# Reviewing an antibody Fv designed against a Phycisphaerae FHA protein

The target is an FHA domain-containing protein from Phycisphaerae, and the sequence used may be just one domain of it.

Target sequence: MSYWLVMKTADAGERPFPISKERTVIGRGPRSDLRIAMPTVAQRHCELILRKDELQLTDLGSDEGTLRNGHRVEHAKLGHSDQLTVGPITFEVRVTRESPGALPELKTGRKASPDPTP

The binder is an antibody Fv, numbered sequentially along each chain.

Starting design: VH: QVQLKQSGPGLVQPGGSLSITCTVSGFPLATSEIHWVRQSPGKGLEWLGVIARYNILLYNTPFTSRLSINKDNSKSQVFFKMNSLQSNDTAIYYCARRDGVTDTYFAYWGQGTLVTVSA VL: DIQMTQSPVILSVSPGERVSFSCRASQSISNYLHWYQQRTNGSPRLLIKYASELVSGIPSRFSGSGSGTDFTLSINSVESEDIADYYCQQLRLSVFTFGAGTKLELK

Structure prediction before any mutation:
């Protein structure tokens, strides 16, 4: 299984960030793997541990907290469609069953498709 | 017209730092992403990292500790800095852009900046 | 991690010949495979996106095919301006990954 953090953009597109490492540190600082250079994000804000069939979230002592589905957590599992909030940024977790590392289904701001049913 | 223009070549001593400015035009930098790719004799084309919307940064693992990317949206400039250079960091460095933020290819490339690390 | 293997290293052909470039991924990447041309002293130039989609402004003599792990770029009648290095690149797995390239030269 492959895991992604998907951020929605203001132009209605989605931007996926892959979770391909066993350990991913999210934070503002230079030692973060996914760096969010914004004031409300701690230097090392939270980490994701990728195991065979699960993604584990741990807050690393952030002042603002790490939110899972809008609720502050110290430690939690993340599954498909869960929301992870770090500072002002909310990601949707997406899981593909194609192995390895398949991209999730994405909405793109470049191509707007009409609703297939009026 | 989308254009990416890079600052000129550099000569760096071992242990030194490189800095490259990529000046973009034809699109708003604030809502776009700029990627960095280098081309060296030893490793060929290598993706280095990206500065995305909201100053989200993703660096390729080997470069995480010595790479720093920043931008100034009002000047349409992206600043690439890499520290602790050694001879195997001699390469042409490119800034590059995708068509859309979810496209998996680079449609636009800067002209490249040759960085030579002296022996 | 994924490896992208291009073969052959060098293609030597006469003008007007058909030529094919091979790119193989160590794992399936569906159609997330793109082809670039790089002329001497030039930057990479996108030719084919998503395995088979010809980019606007690229001559119709270029085409791409394949899915999964095996991909082919073809030029149906080589012209002198096609002398360049050709690279495949994936982004479905891990990080952007490029092949080592194939050099096209004229006999």
């Amino acid at each position: 299984m492959s895991y992604w953090l998907v951020m929605k953009t203001a132009d209605a597109g989605e931007r996926p960030f892959p979770i391909s490492k066993e350990r991913t540190v999210i934070g503002r600082g230079p030692r973060s793997d996914l760096r969010i250079a914004m004031p409300t994000v701690a230097q090392r804000h939270c980490e994701l541990i990728l195991r065979k069939d699960e993604l584990q979230l741990t807050d690393l002592g952030s002042d603002e907290g790490t939110l899972r589905n809008g609720h502050r957590v110290e430690h939690a599992k993340l599954g498909h469609s869960d929301q992870l909030t770090v500072g002002p940024i909310t990601f949707e977790v997406r899981v593909t069953r194609e192995s390895p590392g398949a991209l999730p289904e994405l909405k793109t701001g470049r191509k707007a498709s009409p609703d297939p049913t009026p | 017209q989308v254009q990416l223009k890079q600052s000129g070549p550099g000569l760096v001593q071992p242990g030194g730092s490189l800095s490259i400015t990529c000046t973009v035009s034809g699109f708003p930098l604030a809502t776009s992403e700029i990627h960095w790719v280098r081309q060296s004799p030893g490793k060929g084309l290598e993706w280095l990292g990206v500065i995305a919307r909201y100053n989200i940064l993703l660096y390729n693992t080997p470069f995480t500790s010595r790479l720093s990317i920043n931008k100034d949206n009002s000047k349409s400039q992206v600043f690439f800095k890499m520290n602790s250079l050694q001879s195997n960091d001699t390469a042409i460095y490119y800034c590059a852009r995708r068509d859309g933020v979810t496209d998996t290819y680079f449609a636009y490339w800067g002209q490249g900046t040759l960085v030579t690390v002296s022996a | 991690d994924i490896q992208m293997t291009q073969s052959p290293v060098i293609l030597s052909v006469s003008p007007g010949e058909r030529v094919s470039f091979s790119c193989r991924a160590s794992q399936s990447i569906s159609n997330y495979l793109h082809w670039y041309q790089q002329r001497t002293n030039g930057s990479p130039r996108l030719l084919i996106k998503y395995a088979s989609e010809l980019v606007s402004g690229i001559p119709s003599r270029f085409s791409g095919s394949g899915s999964g792990t095996d991909f082919t770029l073809s030029i149906n009648s080589v012209e002198s301006e096609d002398i360049a290095d050709y690279y495949c690149q994936q982004l479905r797995l891990s990080v952007f990954t490029f092949g080592a390239g194939t050099k096209l030269e004229l006999k």

The site spans a hydrophobic patch on the target's strands (Met7, Phe17, Ile36 and Ile89), the nearby Arg15 and Arg35, and a long loop region toward its C-terminus. Every structure here, and every gain, loss or tie, is a computational estimate rather than a measurement.

## Step 1: heavy-chain I56P

Heavy-chain Ile56, in CDR-H2, rests against target Met7, Phe17 and Ile36. The binder bearing I56P is predicted to fall far short of the running best, which is still the starting design.

No reliable pose emerges, so there are no new contacts to inspect. Proline probably fills the hydrophobic patch poorly, and its ring may distort a stretch where the neighboring residues hydrogen-bond to the target's backbone.

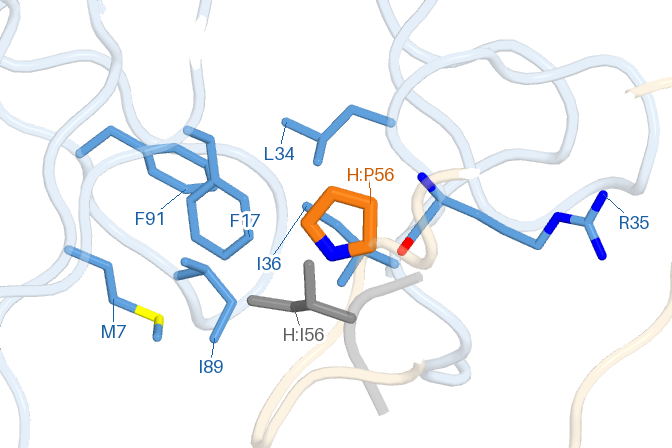
Heavy-chain I56P laid onto the earlier pose near target Met7, Phe17 and Ile36, with the old side chain gray, the new one orange and target residues blue. Each close-up shows one of several predicted models, with close polar atoms joined by dashes; the text goes by what most predictions agree on, which may be fewer bonds.

## Step 2: heavy-chain I56R + L57V + D103E

Beside heavy-chain Ile56, Leu57 lies against target Arg35 and forms a backbone-to-backbone hydrogen bond with it. In CDR-H3, Asp103 makes a salt bridge with target Arg110. With I56R + L57V + D103E, the binder is expected to hold the target far less firmly, and the set is dropped.

Again the pose is uncertain. Placing a charged arginine in a hydrophobic patch is a plausible cause, but the three changes cannot be judged separately.

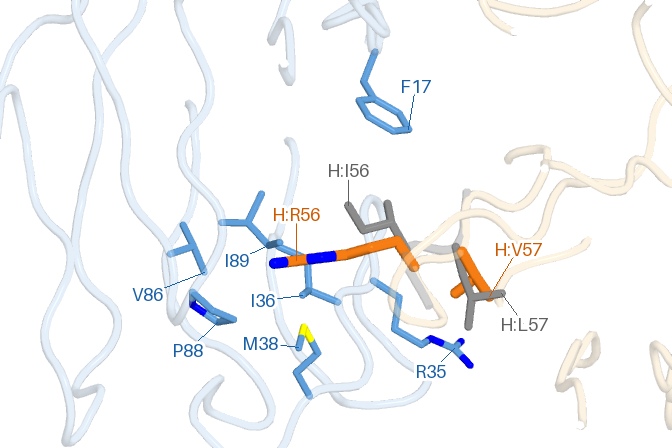
Heavy-chain I56R and L57V laid onto the earlier pose near target Phe17, Arg35, Ile36 and Ile89.

## Step 3: heavy-chain E33Q + light-chain Q27M

Heavy-chain Glu33, in CDR-H1, sits against target Arg15 and forms a salt bridge with it. Light-chain Gln27, in CDR-L1, has no lasting contact with the target. E33Q + Q27M sharply weakens predicted binding, so the starting design stays.

The variant has no dependable pose. Glutamine keeps glutamate's length but loses its charge, which may matter especially because heavy-chain Arg98 also lies near target Arg15 and would repel it. A contribution from Q27M cannot be excluded.

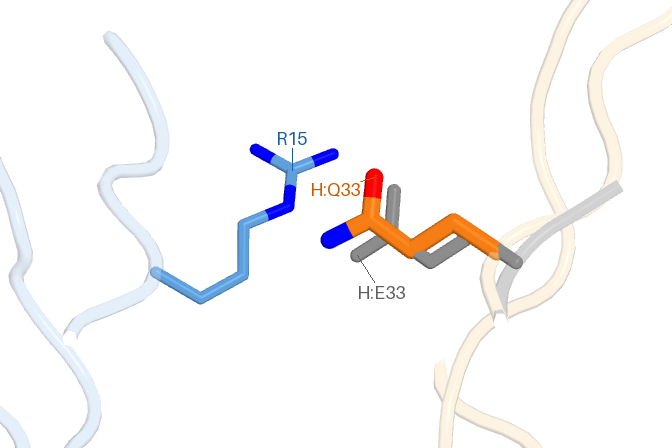
Heavy-chain E33Q laid onto the earlier pose beside target Arg15.

## Step 4: light-chain L93Q

Light-chain Leu93, in CDR-L3, contacts target Gly101. Probably, L93Q leaves the binder binding the target more tightly in the model, and this variant becomes the running best.

Gln93 only grazes target Pro100 and Gly101, but the pose shifts. Heavy-chain Arg53 now meets target Thr9, and light-chain Ser94 meets target Pro18. Light-chain Arg92 gives up its salt bridge with target Glu98 and settles against Gly101. The gain seems to come from this repositioning more than from glutamine's own contacts.

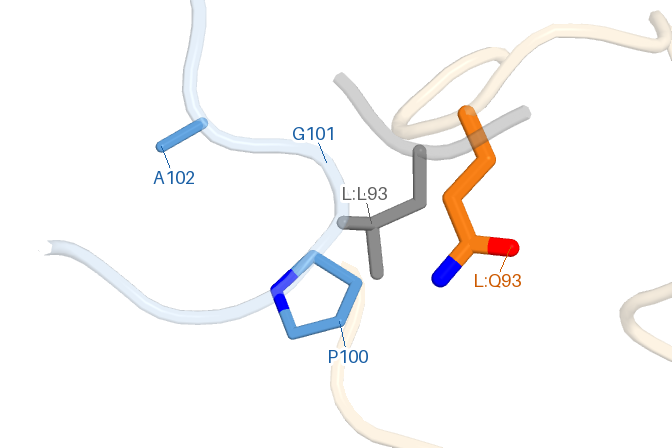
Light-chain L93Q with target Pro100, Gly101 and Ala102.

## Step 5: heavy-chain G100R

Heavy-chain Gly100, in CDR-H3, makes no consistent target contact. Scoring G100R suggests better predicted binding to the target, and the change is carried forward.

Arg100 brushes target Thr108, Gly109 and Lys111. Elsewhere, heavy-chain Ile56 adds target Ile89 to its contacts, and light-chain Gln93 reaches target Pro18. With a lysine nearby, charge attraction is an unlikely explanation. The longer side chain may instead help the interface seat more closely.

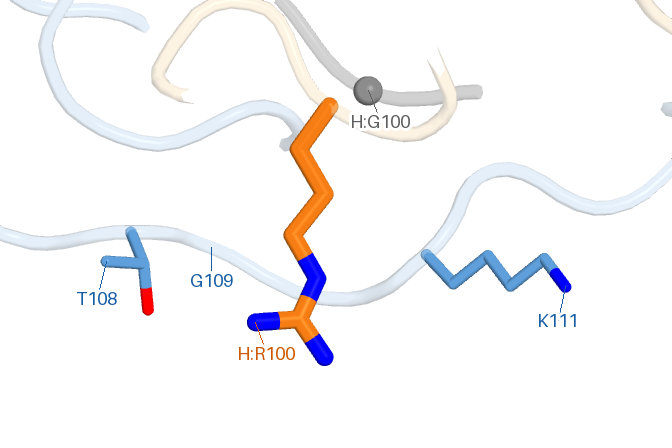
Heavy-chain G100R with target Thr108, Gly109 and Lys111.

## Step 6: heavy-chain D99S

Heavy-chain Asp99, also in CDR-H3, is in marginal contact with target Lys111. The binder bearing D99S is predicted to perform much like the running best, and the change is not kept.

Ser99 lies against target Lys111 and hydrogen-bonds to Asp115. Heavy-chain Tyr105 also engages target Asp115, while heavy-chain Val101 gains target Thr9. The contacts do not explain the tie, a reminder that a richer interface need not be predicted to bind better.

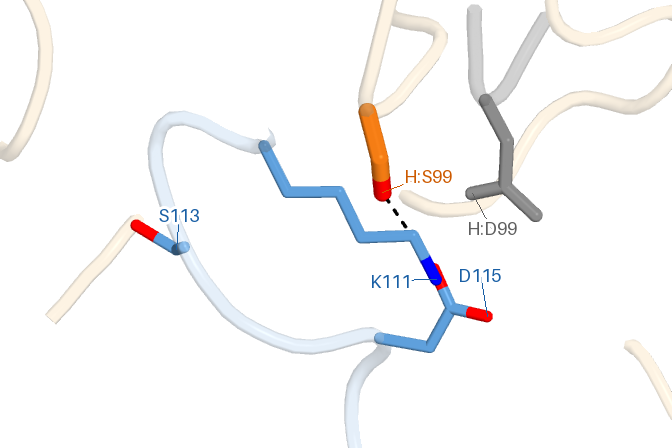
Heavy-chain D99S with target Lys111, Ser113 and Asp115.

## Step 7: heavy-chain A52I + light-chain Y50R

Neither heavy-chain Ala52, in CDR-H2, nor light-chain Tyr50, in CDR-L2, touches the target consistently. With A52I + Y50R, the binder is modelled as holding the target more firmly, and both changes join the running best.

Ile52 now reaches target Phe17, whereas Arg50 remains without a stable contact. Heavy-chain Val101 picks up target Thr9, and light-chain Arg92 hydrogen-bonds to the backbone of target Pro100. A larger aliphatic side chain suits an aromatic ring, so added hydrophobic cover is a reasonable interpretation, though neither change is tested alone.

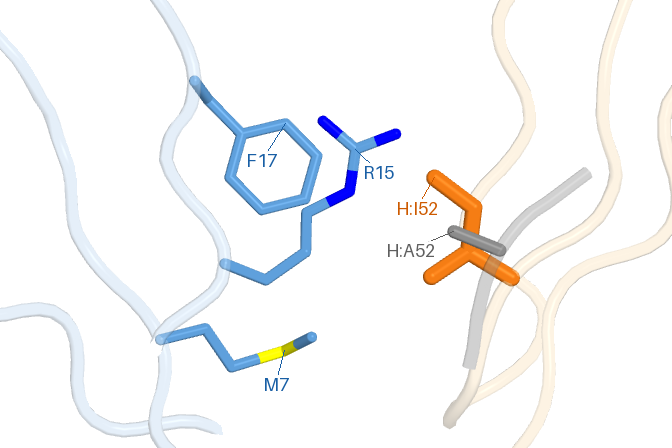
Heavy-chain A52I with target Met7, Arg15 and Phe17.

## Step 8: heavy-chain E33D

Heavy-chain Glu33 still forms its salt bridge with target Arg15. E33D greatly weakens computed binding and is discarded.

Asp33 only just reaches target Arg15, and the salt bridge is gone. Aspartate has the same charge but is one methylene shorter. Read with step 3, this suggests that the position needs both the negative charge and the length to deliver it.

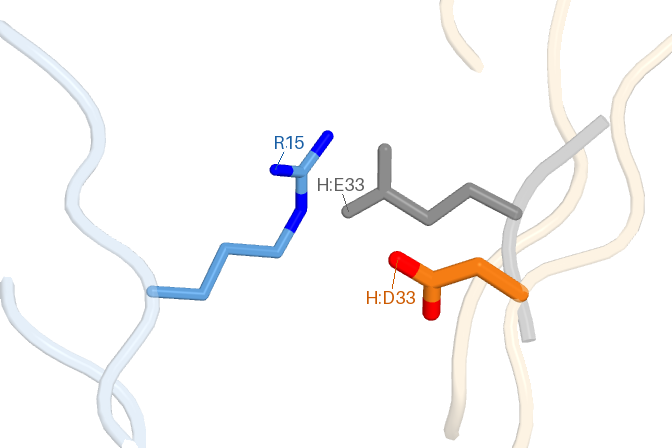
Heavy-chain E33D with target Arg15.

## Step 9: heavy-chain D99P + light-chain Q93L + S94D

In the running best, heavy-chain Asp99 has no persistent target contact. Light-chain Gln93 lies against target Pro18 and Ser20, hydrogen-bonding to the latter, and light-chain Ser94 skims Pro18. Probably, D99P + Q93L + S94D leaves the modelled binder binding more tightly, and all three changes are carried forward.

Asp94 forms a salt bridge with target Arg15 and rests on Pro18. The restored Leu93 keeps target Pro18 but not Ser20. Pro99 lightly touches target Ala112, Ser113 and Asp115, and heavy-chain Arg100 loses a hydrogen bond to the backbone of target Gly109.

Another acidic partner for target Arg15 is an appealing explanation, but no variant isolates it. The return to leucine does suggest that glutamine at light-chain 93 is dispensable in this setting.

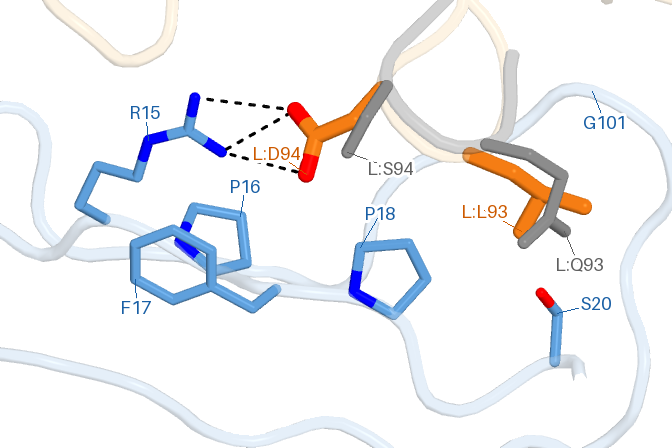
Light-chain Q93L and S94D with target Arg15, Phe17, Pro18 and Ser20.

## Step 10: heavy-chain L57P

Heavy-chain Leu57 retains its side-chain contact and backbone hydrogen bond with target Arg35. Scoring L57P suggests much poorer predicted binding, so leucine stays.

The model finds no trustworthy pose. Proline lacks an amide hydrogen and restricts backbone shape, and either property could break the pairing with target Arg35. Loss of the leucine side chain may also count.

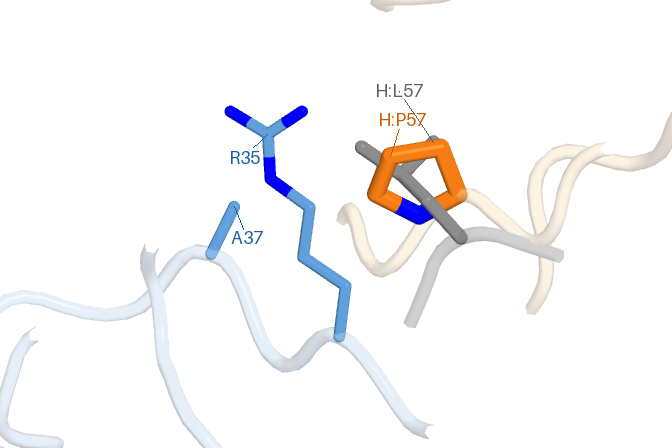
Heavy-chain L57P laid onto the earlier pose near target Arg35 and Ala37.

## Step 11: heavy-chain P28S

Heavy-chain Pro28, in CDR-H1, stays clear of the target. The binder bearing P28S is expected to roughly match the running best, which is left unchanged.

Ser28 makes no regular contact either, although heavy-chain Arg53 gains a hydrogen bond to the backbone of target Lys8. The position probably tolerates the swap because it lies outside the interface.

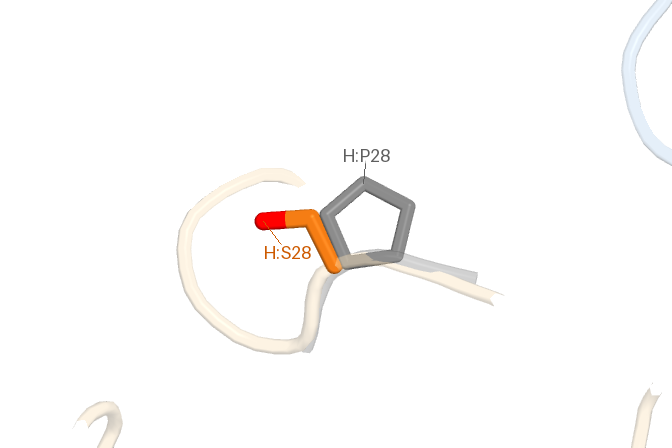
Heavy-chain P28S, with no target residue close enough to be drawn.

## Step 12: heavy-chain Y54I

Heavy-chain Tyr54, in CDR-H2, lies across target Met7, Pro88 and Ile89. With Y54I, the binder is predicted to hold the target far less firmly, and tyrosine is retained.

Ile54 has no stable target contact. Heavy-chain Thr31 and Arg53 lose target Ala10, and heavy-chain Asn55 loses a hydrogen bond to the backbone of target Ala37. New contacts with target Asp11, Arg15 and Arg35 evidently do not compensate. Being hydrophobic seems insufficient here, where the reach and broad face of the ring likely matter.

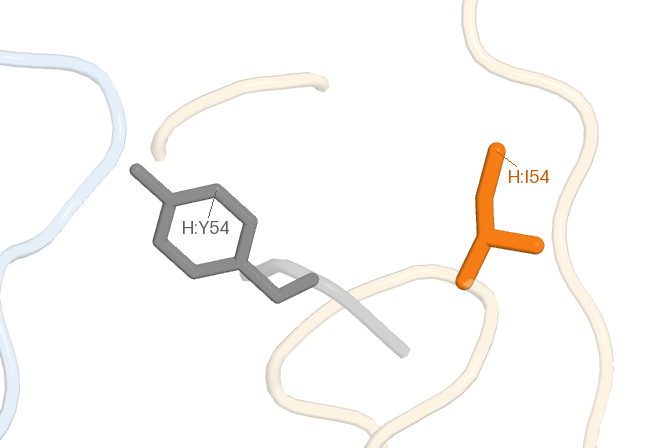
Heavy-chain Y54I, with the old binder laid onto the new pose and no target residue close enough to be drawn.

## Step 13: light-chain Y32T

Light-chain Tyr32, in CDR-L1, touches target Leu103 in the starting design but has no steady partner in the running best. Y32T has essentially no effect on predicted binding and is not adopted.

Thr32 likewise makes no lasting contact. Unlike heavy-chain Tyr54, this ring appears to do little for the current pose.

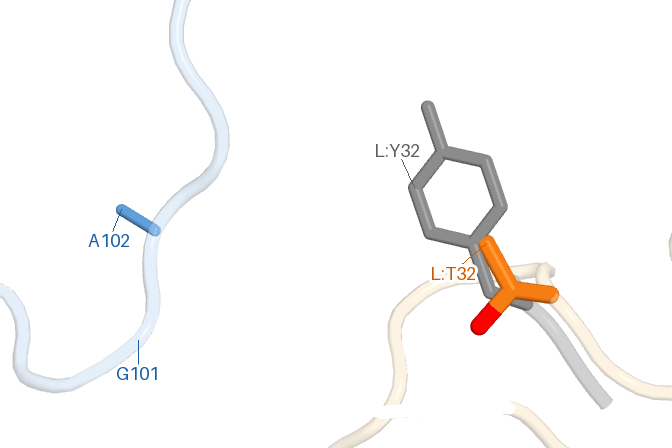
Light-chain Y32T with target Gly101 and Ala102.

## Step 14: heavy-chain E33G + A107G

Heavy-chain Glu33 pairs with target Arg15, while Ala107, in CDR-H3, rests against target Pro116. Probably, E33G + A107G leaves the binder binding far less tightly in the model, and the pair is rejected.

Neither glycine keeps hold of the target. Heavy-chain Thr102 also loses target Leu106 and Thr108, although heavy-chain Arg53 gains a hydrogen bond to the backbone of target Lys8. Losing the salt bridge fits steps 3 and 8, but the missing alanine methyl group and added loop flexibility could share the blame.

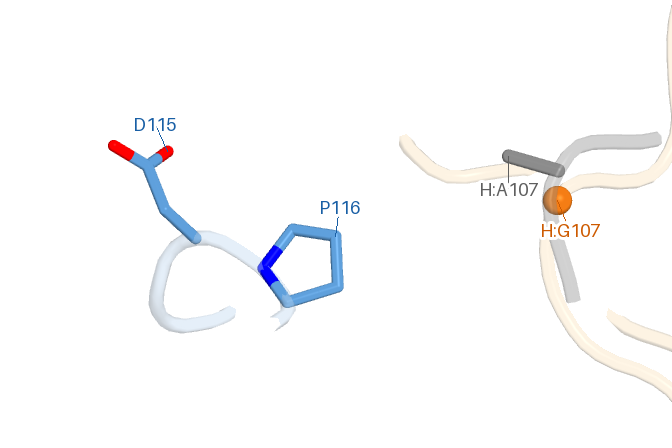
Heavy-chain A107G with target Asp115 and Pro116.

## The resulting design

The overall best is the design from step 9. It differs from the start by heavy-chain A52I + D99P + G100R and light-chain Y50R + S94D, with light-chain 93 back at leucine. It is predicted to bind far better than the starting design, and its interface is modelled with confidence.

Final design: VH: QVQLKQSGPGLVQPGGSLSITCTVSGFPLATSEIHWVRQSPGKGLEWLGVIIRYNILLYNTPFTSRLSINKDNSKSQVFFKMNSLQSNDTAIYYCARRPRVTDTYFAYWGQGTLVTVSA VL: DIQMTQSPVILSVSPGERVSFSCRASQSISNYLHWYQQRTNGSPRLLIKRASELVSGIPSRFSGSGSGTDFTLSINSVESEDIADYYCQQLRLDVFTFGAGTKLELK

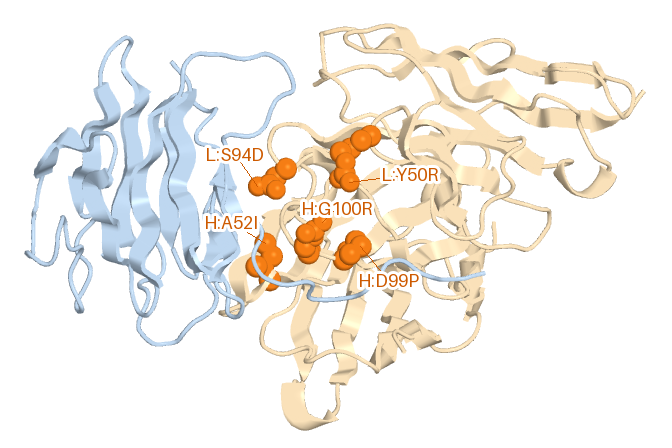
The whole final complex, with the target pale blue, the binder pale orange and the side chains that differ from the start shown as orange spheres.

## What this target wants from a binder

The predictions favor a CDR-H2 that covers the target's hydrophobic patch, with a large aromatic side chain at heavy-chain 54 and a branched aliphatic one at 56. Isoleucine at heavy-chain 52 extends that cover over target Phe17, though its separate value is untested. Heavy-chain Asn55 and Leu57 hold the adjoining edge through backbone hydrogen bonds with target Ala37 and Arg35.

At target Arg15, the predictions favor acidic partners: glutamate at heavy-chain 33 above all, and possibly aspartate at light-chain 94. Arginine is preferred to glycine at heavy-chain 100, beside the target's C-terminal loop region.

They argue against proline at heavy-chain 56 or 57, isoleucine at 54 and aspartate at 33. On weaker evidence from combined changes, they also discourage arginine at heavy-chain 56 and uncharged residues at 33. Heavy-chain 28 and 99 and light-chain 32 appear to leave room for variation.